# Substitutions in a minibinder against nitroreductase/dihydropteridine reductase

Our target is bacterial nitroreductase/dihydropteridine reductase.

Target sequence: MNLSRLIESGHFPKVYDPSRRIPEDIFDELLKFMYSIPTSVNAQSTHYLVASTPEARSRIADHIGEGFEFNVPKVRNASHVIVLATRETLSNEYLDELHAKELADGKFPNQALADQWKATVRMWIDLHRYDVKDLQHWMEKQTYLALGMSLMAAEELGINASPLEGFNSRTLDAELGLREKGFTVTVLLVLGYRDESDSYVKTPKSRLPMDRHFSFLK

Starting minibinder, 90 residues: HGKQYDKVKEFVENNLEKIKELYEKSKGKGDSIIEQVVLEIDGTTYYVTAVRDDRGTFYVFIMVKSEEGEEFYMVTVKDDYSYVIENIRQ

This is the structural model for those sequences.
């Protein structure tokens, strides 16, 4: 990873080359990385629906929603599209499944610490659910953290990536059957290789001065 | 109410002086876990976490584990030390 190179050149492609595909072993490395991304209290609230075939990508493109047609070419021409979806809630049944897996994987030195962890996790989730009332927003923050880490992982693997927010989640959720499974689309990640016709890469970056972005605590 | 509500209510009543102490010691703190304890009484284990949030609301979260099963309770404590016990079901 070369941060200076990323600082100088980091644009998300606007145009993808439909003739280039990500080698499957490289794509599998990306998936392994995404699987390893930590989440708050290990809630694992992000779900990744992978669309690799032209047919699968077309299902997403055809249901992108009115007013978002400008994203259709990116979805169709990318090598892969990952739907980053977020759980609608964290049920007791799901949380019991997570805890059982943590036990089976040897995460705890003894049962007392495992029970204490379970109690602590439920307390944090219930603060989000009943006190702050931000459970969905909190889980969506985890999904965007995973998005940010995945963008950096793609760069490391030599893959171009673009996050897309221009879609109708109601339409996509319905077509992909996500709500029935307890998920909702949060963001799309298109992966592939930039087309040479993409002139946006030459546009200068624009930022307010550094002192509008950083303060140093005394 | 949950199946173990009466046990939890008795537990809270028997520990009310400690709860008042933690309430007062935590005033002015935000987003703080004040105390975590595990207590076993007559075959029932109580996993207790007292917490104050960034708005000053004081909670006692109780996971109760016994032969009757495992249940979760949220105790909200007010400035006059009155409280509400809710079984958390999801």
């Amino acid at each position: 990873m070369n941060l200076s190179r990323l600082i100088e050149s980091g644009h998300f492609p606007k145009v993808y080359d439909p003739s280039r595909r990500i080698p499957e072993d490289i794509f599998d490395e990306l998936l392994k990385f995404m699987y390893s991304i930590p989440t708050s209290v290990n809630a694992q609230s992000t779900h990744y629906l992978v669309a690799s075939t032209p047919e699968a990508r077309s299902r997403i493109a055809d249901h992108i929603g009115e007013g978002f047609e400008f994203n259709v070419p990116k979805v169709r021409n990318a090598s892969h599209v990952i739907v980053l979806a977020t759980r609608e809630t964290l049920s007791n049944e799901y949380l019991d499944e997570l805890h059982a897996k943590e036990l089976a994987d040897g995460k705890f030195p003894n049962q007392a610490l495992a029970d204490q962890w379970k109690a602590t996790v439920r307390m944090w989730i219930d603060l989000h659910r009943y006190d702050v009332k931000d459970l969905q927003h909190w889980m969506e923050k985890q999904t965007y953290l995973a998005l940010g880490m995945s963008l950096m992982a793609a760069e490391e693997l030599g893959i171009n990536a673009s996050p897309l927010e221009g879609f109708n989640s109601r339409t996509l959720d319905a077509e992909l059957g996500l709500r029935e499974k307890g998920f909702t689309v949060t963001v799309l990640l298109v992966l592939g290789y930039r087309d040479e016709s993409d002139s946006y890469v030459k546009t200068p970056k624009s930022r307010l001065p550094m002192d509008r972005h950083f303060s140093f605590l005394k | 109410h949950g199946k173990q509500y009466d046990k939890v209510k008795e537990f809270v009543e028997n520990n009310l002086e400690k709860i008042k102490e933690l309430y007062e010691k935590s005033k002015g703190k935000g987003d703080s876990i004040i105390e975590q304890v595990v207590l076993e009484i007559d075959g029932t284990t109580y996993y207790v976490t007292a917490v104050r949030d960034d708005r000053g609301t004081f909670y006692v979260f109780i996971m109760v584990k016994s032969e009757e099963g495992e249940e979760f309770y949220m105790v909200t404590v007010k400035d006059d030390y009155s409280y509400v016990i809710e079984n958390i079901r999801q």

Every structure here is modelled, and every effect on binding is predicted from those models rather than measured.

## Trial 1: Phe61Leu

We begin on the binder's third strand, where Phe61 rests against the target's Met123, Asp126 and Leu127. Leucine keeps the position hydrophobic, without the ring.

This substitution is predicted to diminish binding, so the starting design remains our baseline, the best design so far. The variant cannot be placed reliably on the target, which leaves us no new contacts to inspect. Perhaps leucine covers too little of this helical surface.

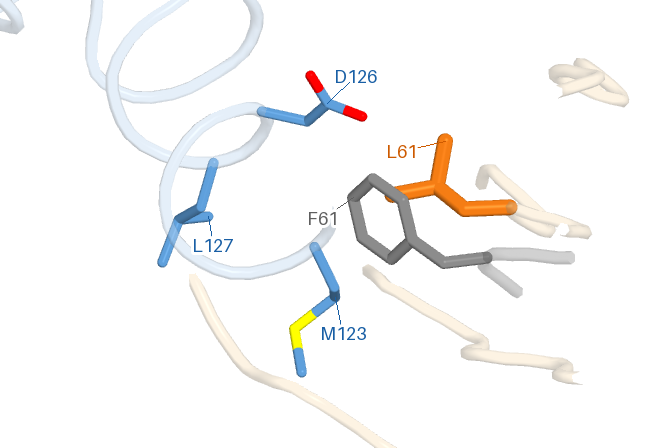
Phe61Leu, with the old side chain in gray, the new one in orange, and the target's Met123, Asp126 and Leu127 in blue. These views use one predicted model apiece and draw its polar contacts as dashes; the text follows the consensus of the predictions, so the two can differ.

## Trial 2: Tyr59Arg

On the same strand, Tyr59 lies against the target's Leu127 and Asp131 and hydrogen-bonds to that aspartate. What happens if we put a positive arginine beside the acid?

Predicted binding diminishes, and we keep tyrosine. The modelled arrangement is again uncertain, but a plausible reading is that charge cannot replace a ring that offers both a nonpolar face and a hydroxyl.

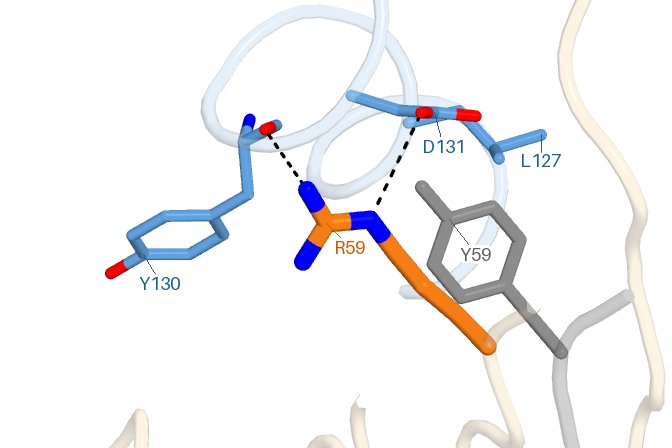
Tyr59Arg beside the target's Leu127, Tyr130 and Asp131.

## Trial 3: Phe61Ile

Now we return to Phe61, over the target's Met123, Asp126 and Leu127, and try isoleucine, whose branched side chain generally suits a strand.

Isoleucine is also predicted to diminish binding, and the baseline stands. With no trustworthy placement of the binder, we can only infer that being hydrophobic and comfortable in a strand is not enough here.

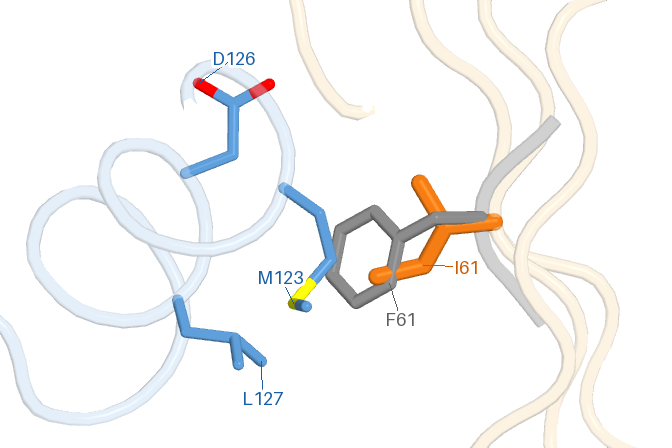
Phe61Ile with target residues Met123, Asp126 and Leu127.

## Trial 4: Arg89Asp

Let's move to the binder's C-terminal loop. Arg89 only grazes the target's Asn92 and Tyr130, and aspartate both shortens the side chain and reverses its charge.

The change is predicted to boost binding, and we carry it forward. Asp89 makes a hydrogen bond to the target's Asn92 that involves the backbone. Further away, the binder's Tyr47, Thr49 and Lys65 gain close contact with the target's Ala119, Met123 and Asp115, respectively. The benefit may therefore come partly from how the whole sheet settles.

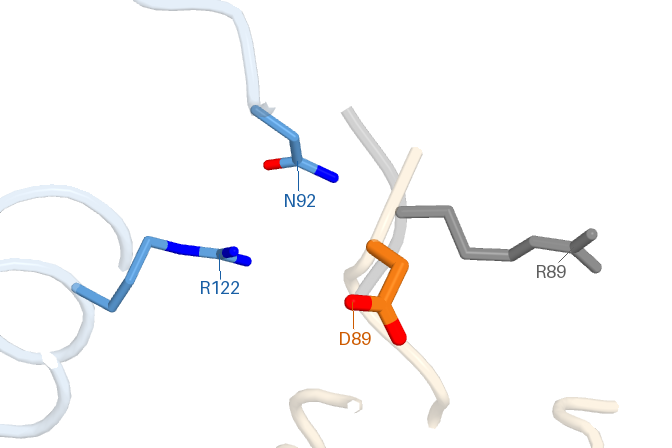
Arg89Asp near the target's Asn92 and Arg122.

## Trial 5: Tyr47Lys

On the second strand, Tyr47 hydrogen-bonds to the target's Asp115 and lies across Asp115, Gln116 and Ala119. Lysine offers that acid a positive charge on a flexible chain.

This is predicted to diminish binding sharply, so tyrosine stays. No dependable bound arrangement emerges. The likely lesson is that a rigid ring covers the helix while holding its hydroxyl in position, which a thin, mobile lysine would struggle to imitate.

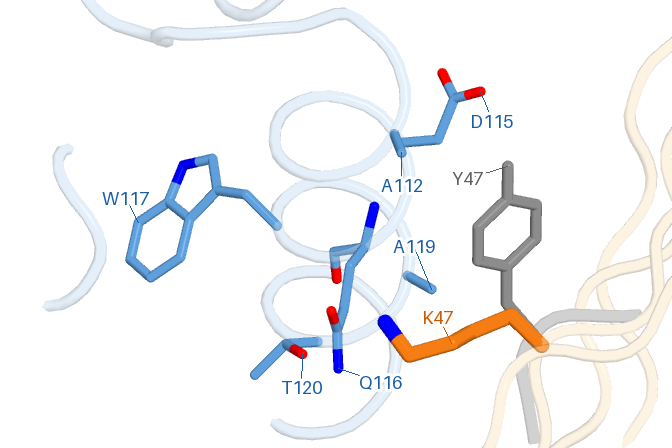
Tyr47Lys, laid onto the baseline's pose, with target residues including Asp115, Gln116 and Ala119.

## Trial 6: Ile88Thr

Back in the terminal loop, Ile88 touches the target's Asp126 and Tyr130 and has a backbone hydrogen bond to Arg122. Threonine is similarly branched, but smaller, and carries a hydroxyl.

We get a predicted boost in binding, and Thr88 joins the baseline. It still touches both Asp126 and Tyr130, and its hydrogen bond now goes to Asp126. The binder's Phe61 also gains contact with that aspartate, and its Gln90 gains a backbone hydrogen bond to the target's Asn92, although Arg55 loses its bond to the target's Asp131 backbone. A hydroxyl probably makes a better neighbour for the carboxylate than hydrocarbon alone.

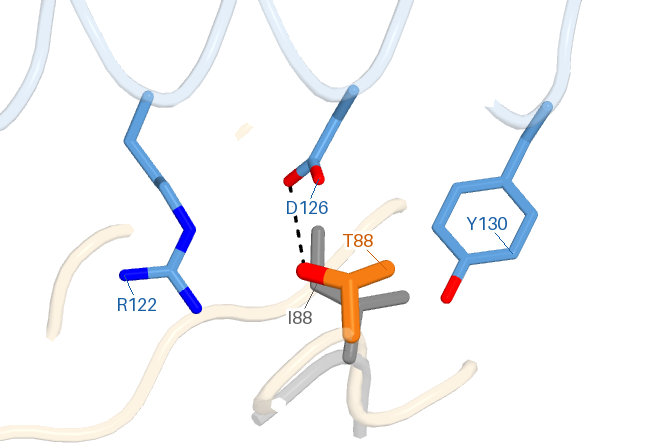
Ile88Thr among the target's Arg122, Asp126 and Tyr130.

## Trial 7: Asp53Ser

Asp53, on the binder's second strand, sits against the target's Asp131, which carries the same charge. We replace it with a small, neutral serine.

Serine is predicted to boost binding, so we adopt it. Ser53 hydrogen-bonds to Asp131, and the binder's Arg55 gains contact with the same residue. The simplest interpretation is that a repulsion has given way to an attraction.

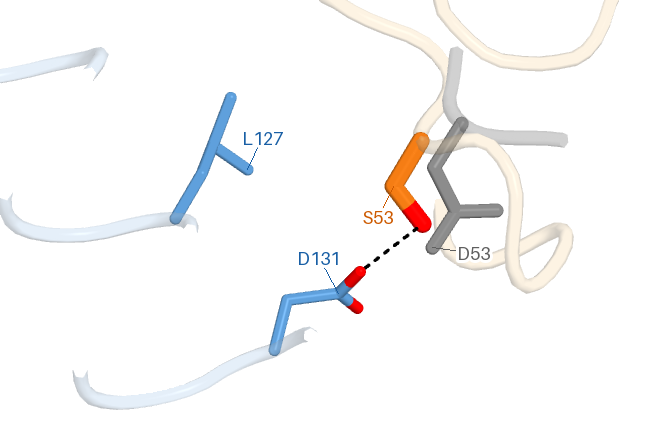
Asp53Ser next to the target's Leu127 and Asp131.

## Trial 8: Gln90Met

The binder's last residue, Gln90, leans on the target's Arg129, hydrogen-bonds to Tyr130 and has a backbone hydrogen bond to Asn92. Methionine has a similar length and no amide.

Predicted binding is essentially unchanged, and we stay with glutamine. Met90 merely brushes the target's Asn92 and Tyr130. The contacts alone do not explain why losing those bonds costs so little.

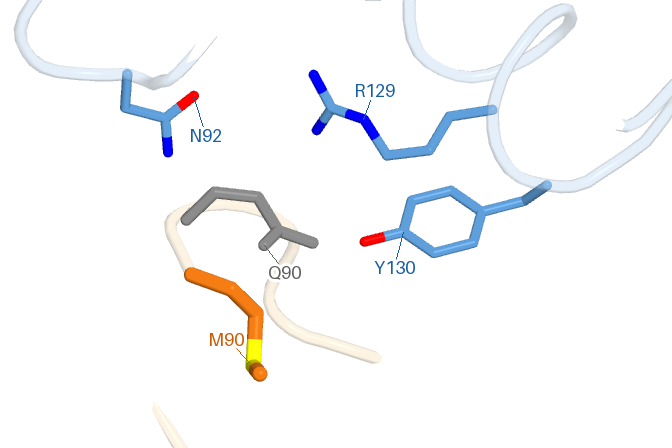
Gln90Met with the target's Asn92, Arg129 and Tyr130.

## Trial 9: Gln90Tyr

Take the same glutamine, with its links to the target's Asn92, Arg129 and Tyr130, and make it a bulkier tyrosine.

Again the prediction hardly moves, and the baseline holds. Tyr90 rests on Arg129, and its backbone hydrogen-bonds to the backbone of Asn92, while the bond to Tyr130 is gone. Together, these two trials suggest a tolerant chain end.

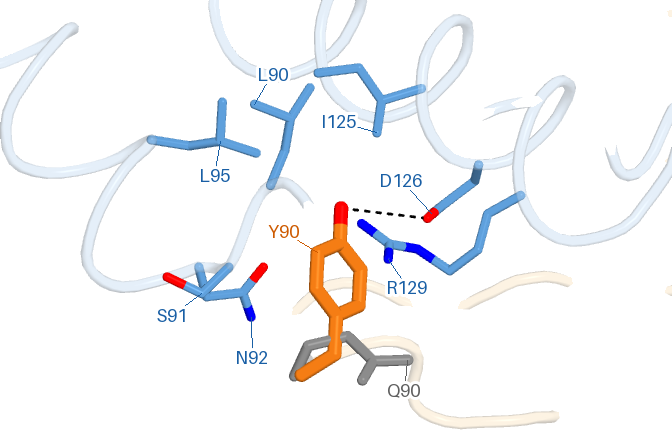
The binder's Gln90Tyr amid target residues including Asn92, Asp126 and Arg129.

## Trial 10: Thr88Gly

Our Thr88 hydrogen-bonds to the target's Asp126 and nestles against both Asp126 and Tyr130. Glycine removes the side chain and frees the backbone.

That is predicted to diminish binding, so we retain threonine. Gly88 has only a backbone hydrogen bond to the target's Asn92, and the binder's Gln90 loses its hold on the target's Arg129 and Tyr130. A side chain at 88 seems both to make its own contacts and to position the rest of the tail.

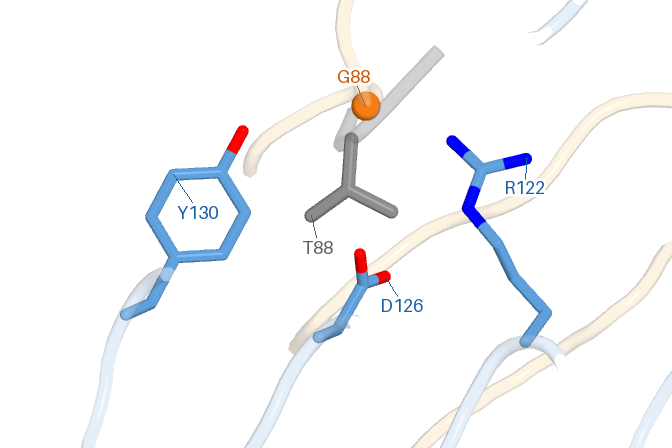
Thr88Gly alongside target residues Arg122, Asp126 and Tyr130.

## Trial 11: Arg55His

In the loop after the second strand, Arg55 touches the target's Asp131 and Val132 and, in the current baseline, hydrogen-bonds to the Asp131 backbone. Histidine is shorter and usually neutral.

Binding is expected to stay about the same, and arginine remains. His55 keeps the hydrogen bond and the contact with Asp131 but loses Val132. Apparently a full positive charge is not essential here.

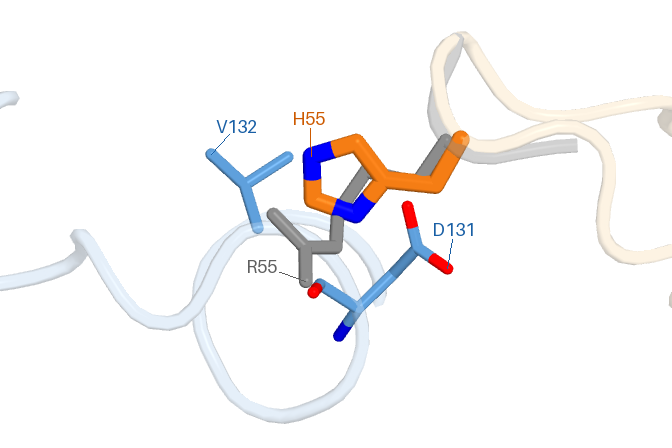
Arg55His by the target's Asp131 and Val132.

## Trial 12: Phe61Leu

We now repeat Phe61Leu on a baseline carrying Asp53Ser+Ile88Thr+Arg89Asp. The ring still spans the target's Met123, Asp126 and Leu127.

Once more, leucine is predicted to diminish binding, and we keep phenylalanine. This time we have contacts to read: Leu61 reaches only Met123. The binder's Val51 also loses touch with that methionine, although its Met74 gains contact with the target's Asp126. This supports the idea that the patch needs the breadth of a ring.

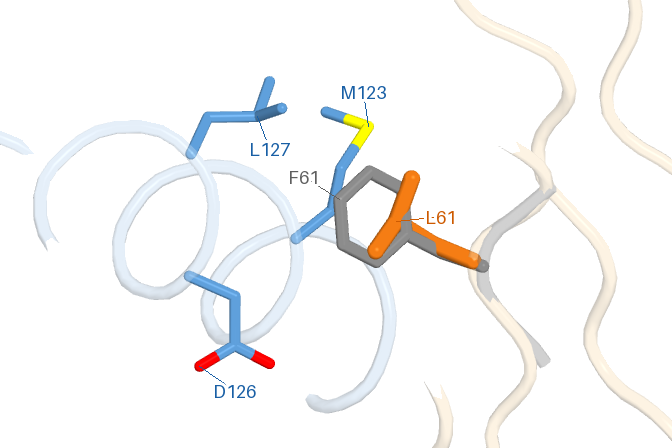
Phe61Leu in the current baseline, with the target's Met123, Asp126 and Leu127.

## Trial 13: Lys65Leu

Further along the third strand, Lys65 lies against the target's Asp115 and forms a salt bridge with it. Leucine takes the charge away.

There is no clear change in predicted binding, so lysine stays. Leu65 scarcely reaches Asp115, but the binder's Glu70 also no longer sits close to that like charge. The lost attraction and the relieved repulsion may roughly cancel.

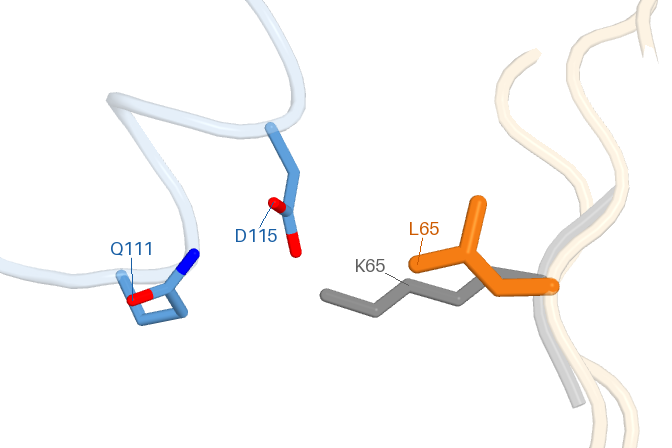
Lys65Leu near target residues Gln111 and Asp115.

## Trial 14: Asp31Phe

Asp31, in the loop before the binder's first strand, makes only glancing contact with the target's Trp124. We exchange this small acid for a large aromatic residue.

Phenylalanine is predicted to boost binding and enters the baseline. Its ring settles against the target's Trp124 and Leu127, while the binder's Tyr47 loses contact with the target's Gln116. The gain probably comes from covering nonpolar surface that a charged aspartate is poorly suited to bury.

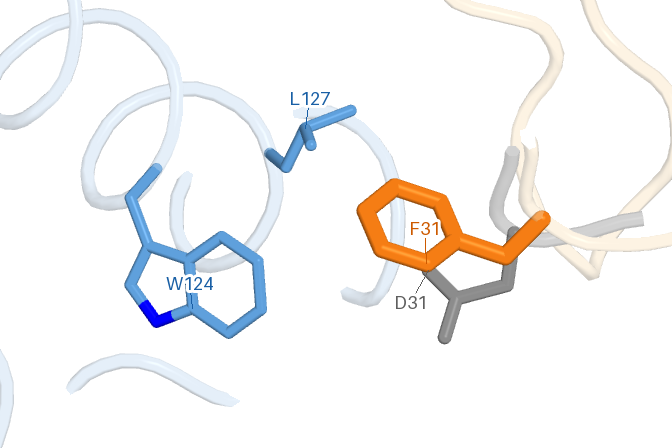
Asp31Phe with the target's Trp124 and Leu127.

## Trial 15: Arg55Asn

In this baseline, Arg55 touches the target's Asp131 and hydrogen-bonds to its backbone. What about asparagine, a short, neutral amide?

Predicted binding holds roughly steady, and we leave arginine in place. Asn55 makes its own hydrogen bond to Asp131. Elsewhere, Tyr47 regains the target's Gln116, and Asp89 loses close contact with the target's Asn92. As with histidine, a polar partner for Asp131 appears to be sufficient.

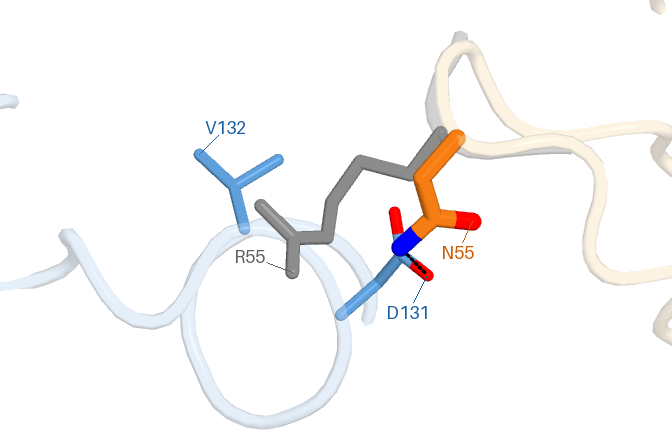
Arg55Asn beside target residues Asp131 and Val132.

## Trial 16: Tyr59Arg

We revisit Tyr59Arg, now with Ser53 and Phe31 facing the same part of the target. Tyr59 still covers the target's Leu127 and Asp131 and hydrogen-bonds to the latter.

Arginine is again predicted to diminish binding, and the baseline is unchanged. Arg59 does touch Asp131 and forms a salt bridge with it, and Tyr47 regains the target's Gln116, but position 59 loses Leu127. The charge pair seemingly does not repay the loss of that nonpolar contact.

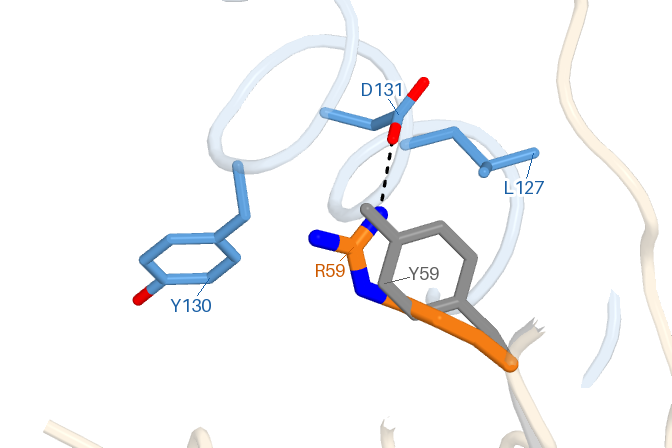
Tyr59Arg in the current baseline, with the target's Leu127, Tyr130 and Asp131.

## Asp31Phe+Asp53Ser+Ile88Thr+Arg89Asp

The best design of the series carries these four substitutions, which together are predicted to boost binding greatly over the start. Its interface is modelled with confidence.

Final sequence: HGKQYDKVKEFVENNLEKIKELYEKSKGKGFSIIEQVVLEIDGTTYYVTAVRSDRGTFYVFIMVKSEEGEEFYMVTVKDDYSYVIENTDQ

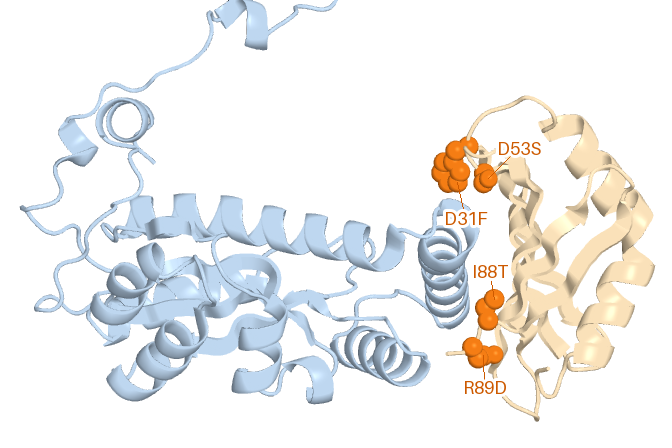
The whole final complex, with the target in pale blue, the binder in pale orange and the side chains that differ from the start as orange spheres.

So what does this target want from a binder? The predictions favor aromatic side chains along its helical surface: Tyr47 over the target's Asp115 and Ala119, Phe61 over Met123, Asp126 and Leu127, Tyr59 over Leu127 and Asp131, and Phe31 against Trp124 and Leu127.

Around those rings, they favor small hydroxyl-bearing residues facing the target's acids, with Ser53 meeting Asp131 and Thr88 meeting Asp126. At binder position 89, beside the target's Asn92, they prefer aspartate to arginine. Binder positions 55, 65 and 90 tolerate the alternatives we have seen.

For the best predicted binding, avoid an acid at binder position 53 or 31, glycine at 88, and leucine or isoleucine in place of the ring at 61. Avoid, too, trading the tyrosine at 47 or 59 for a positive charge, even though each has a target aspartate right beside it.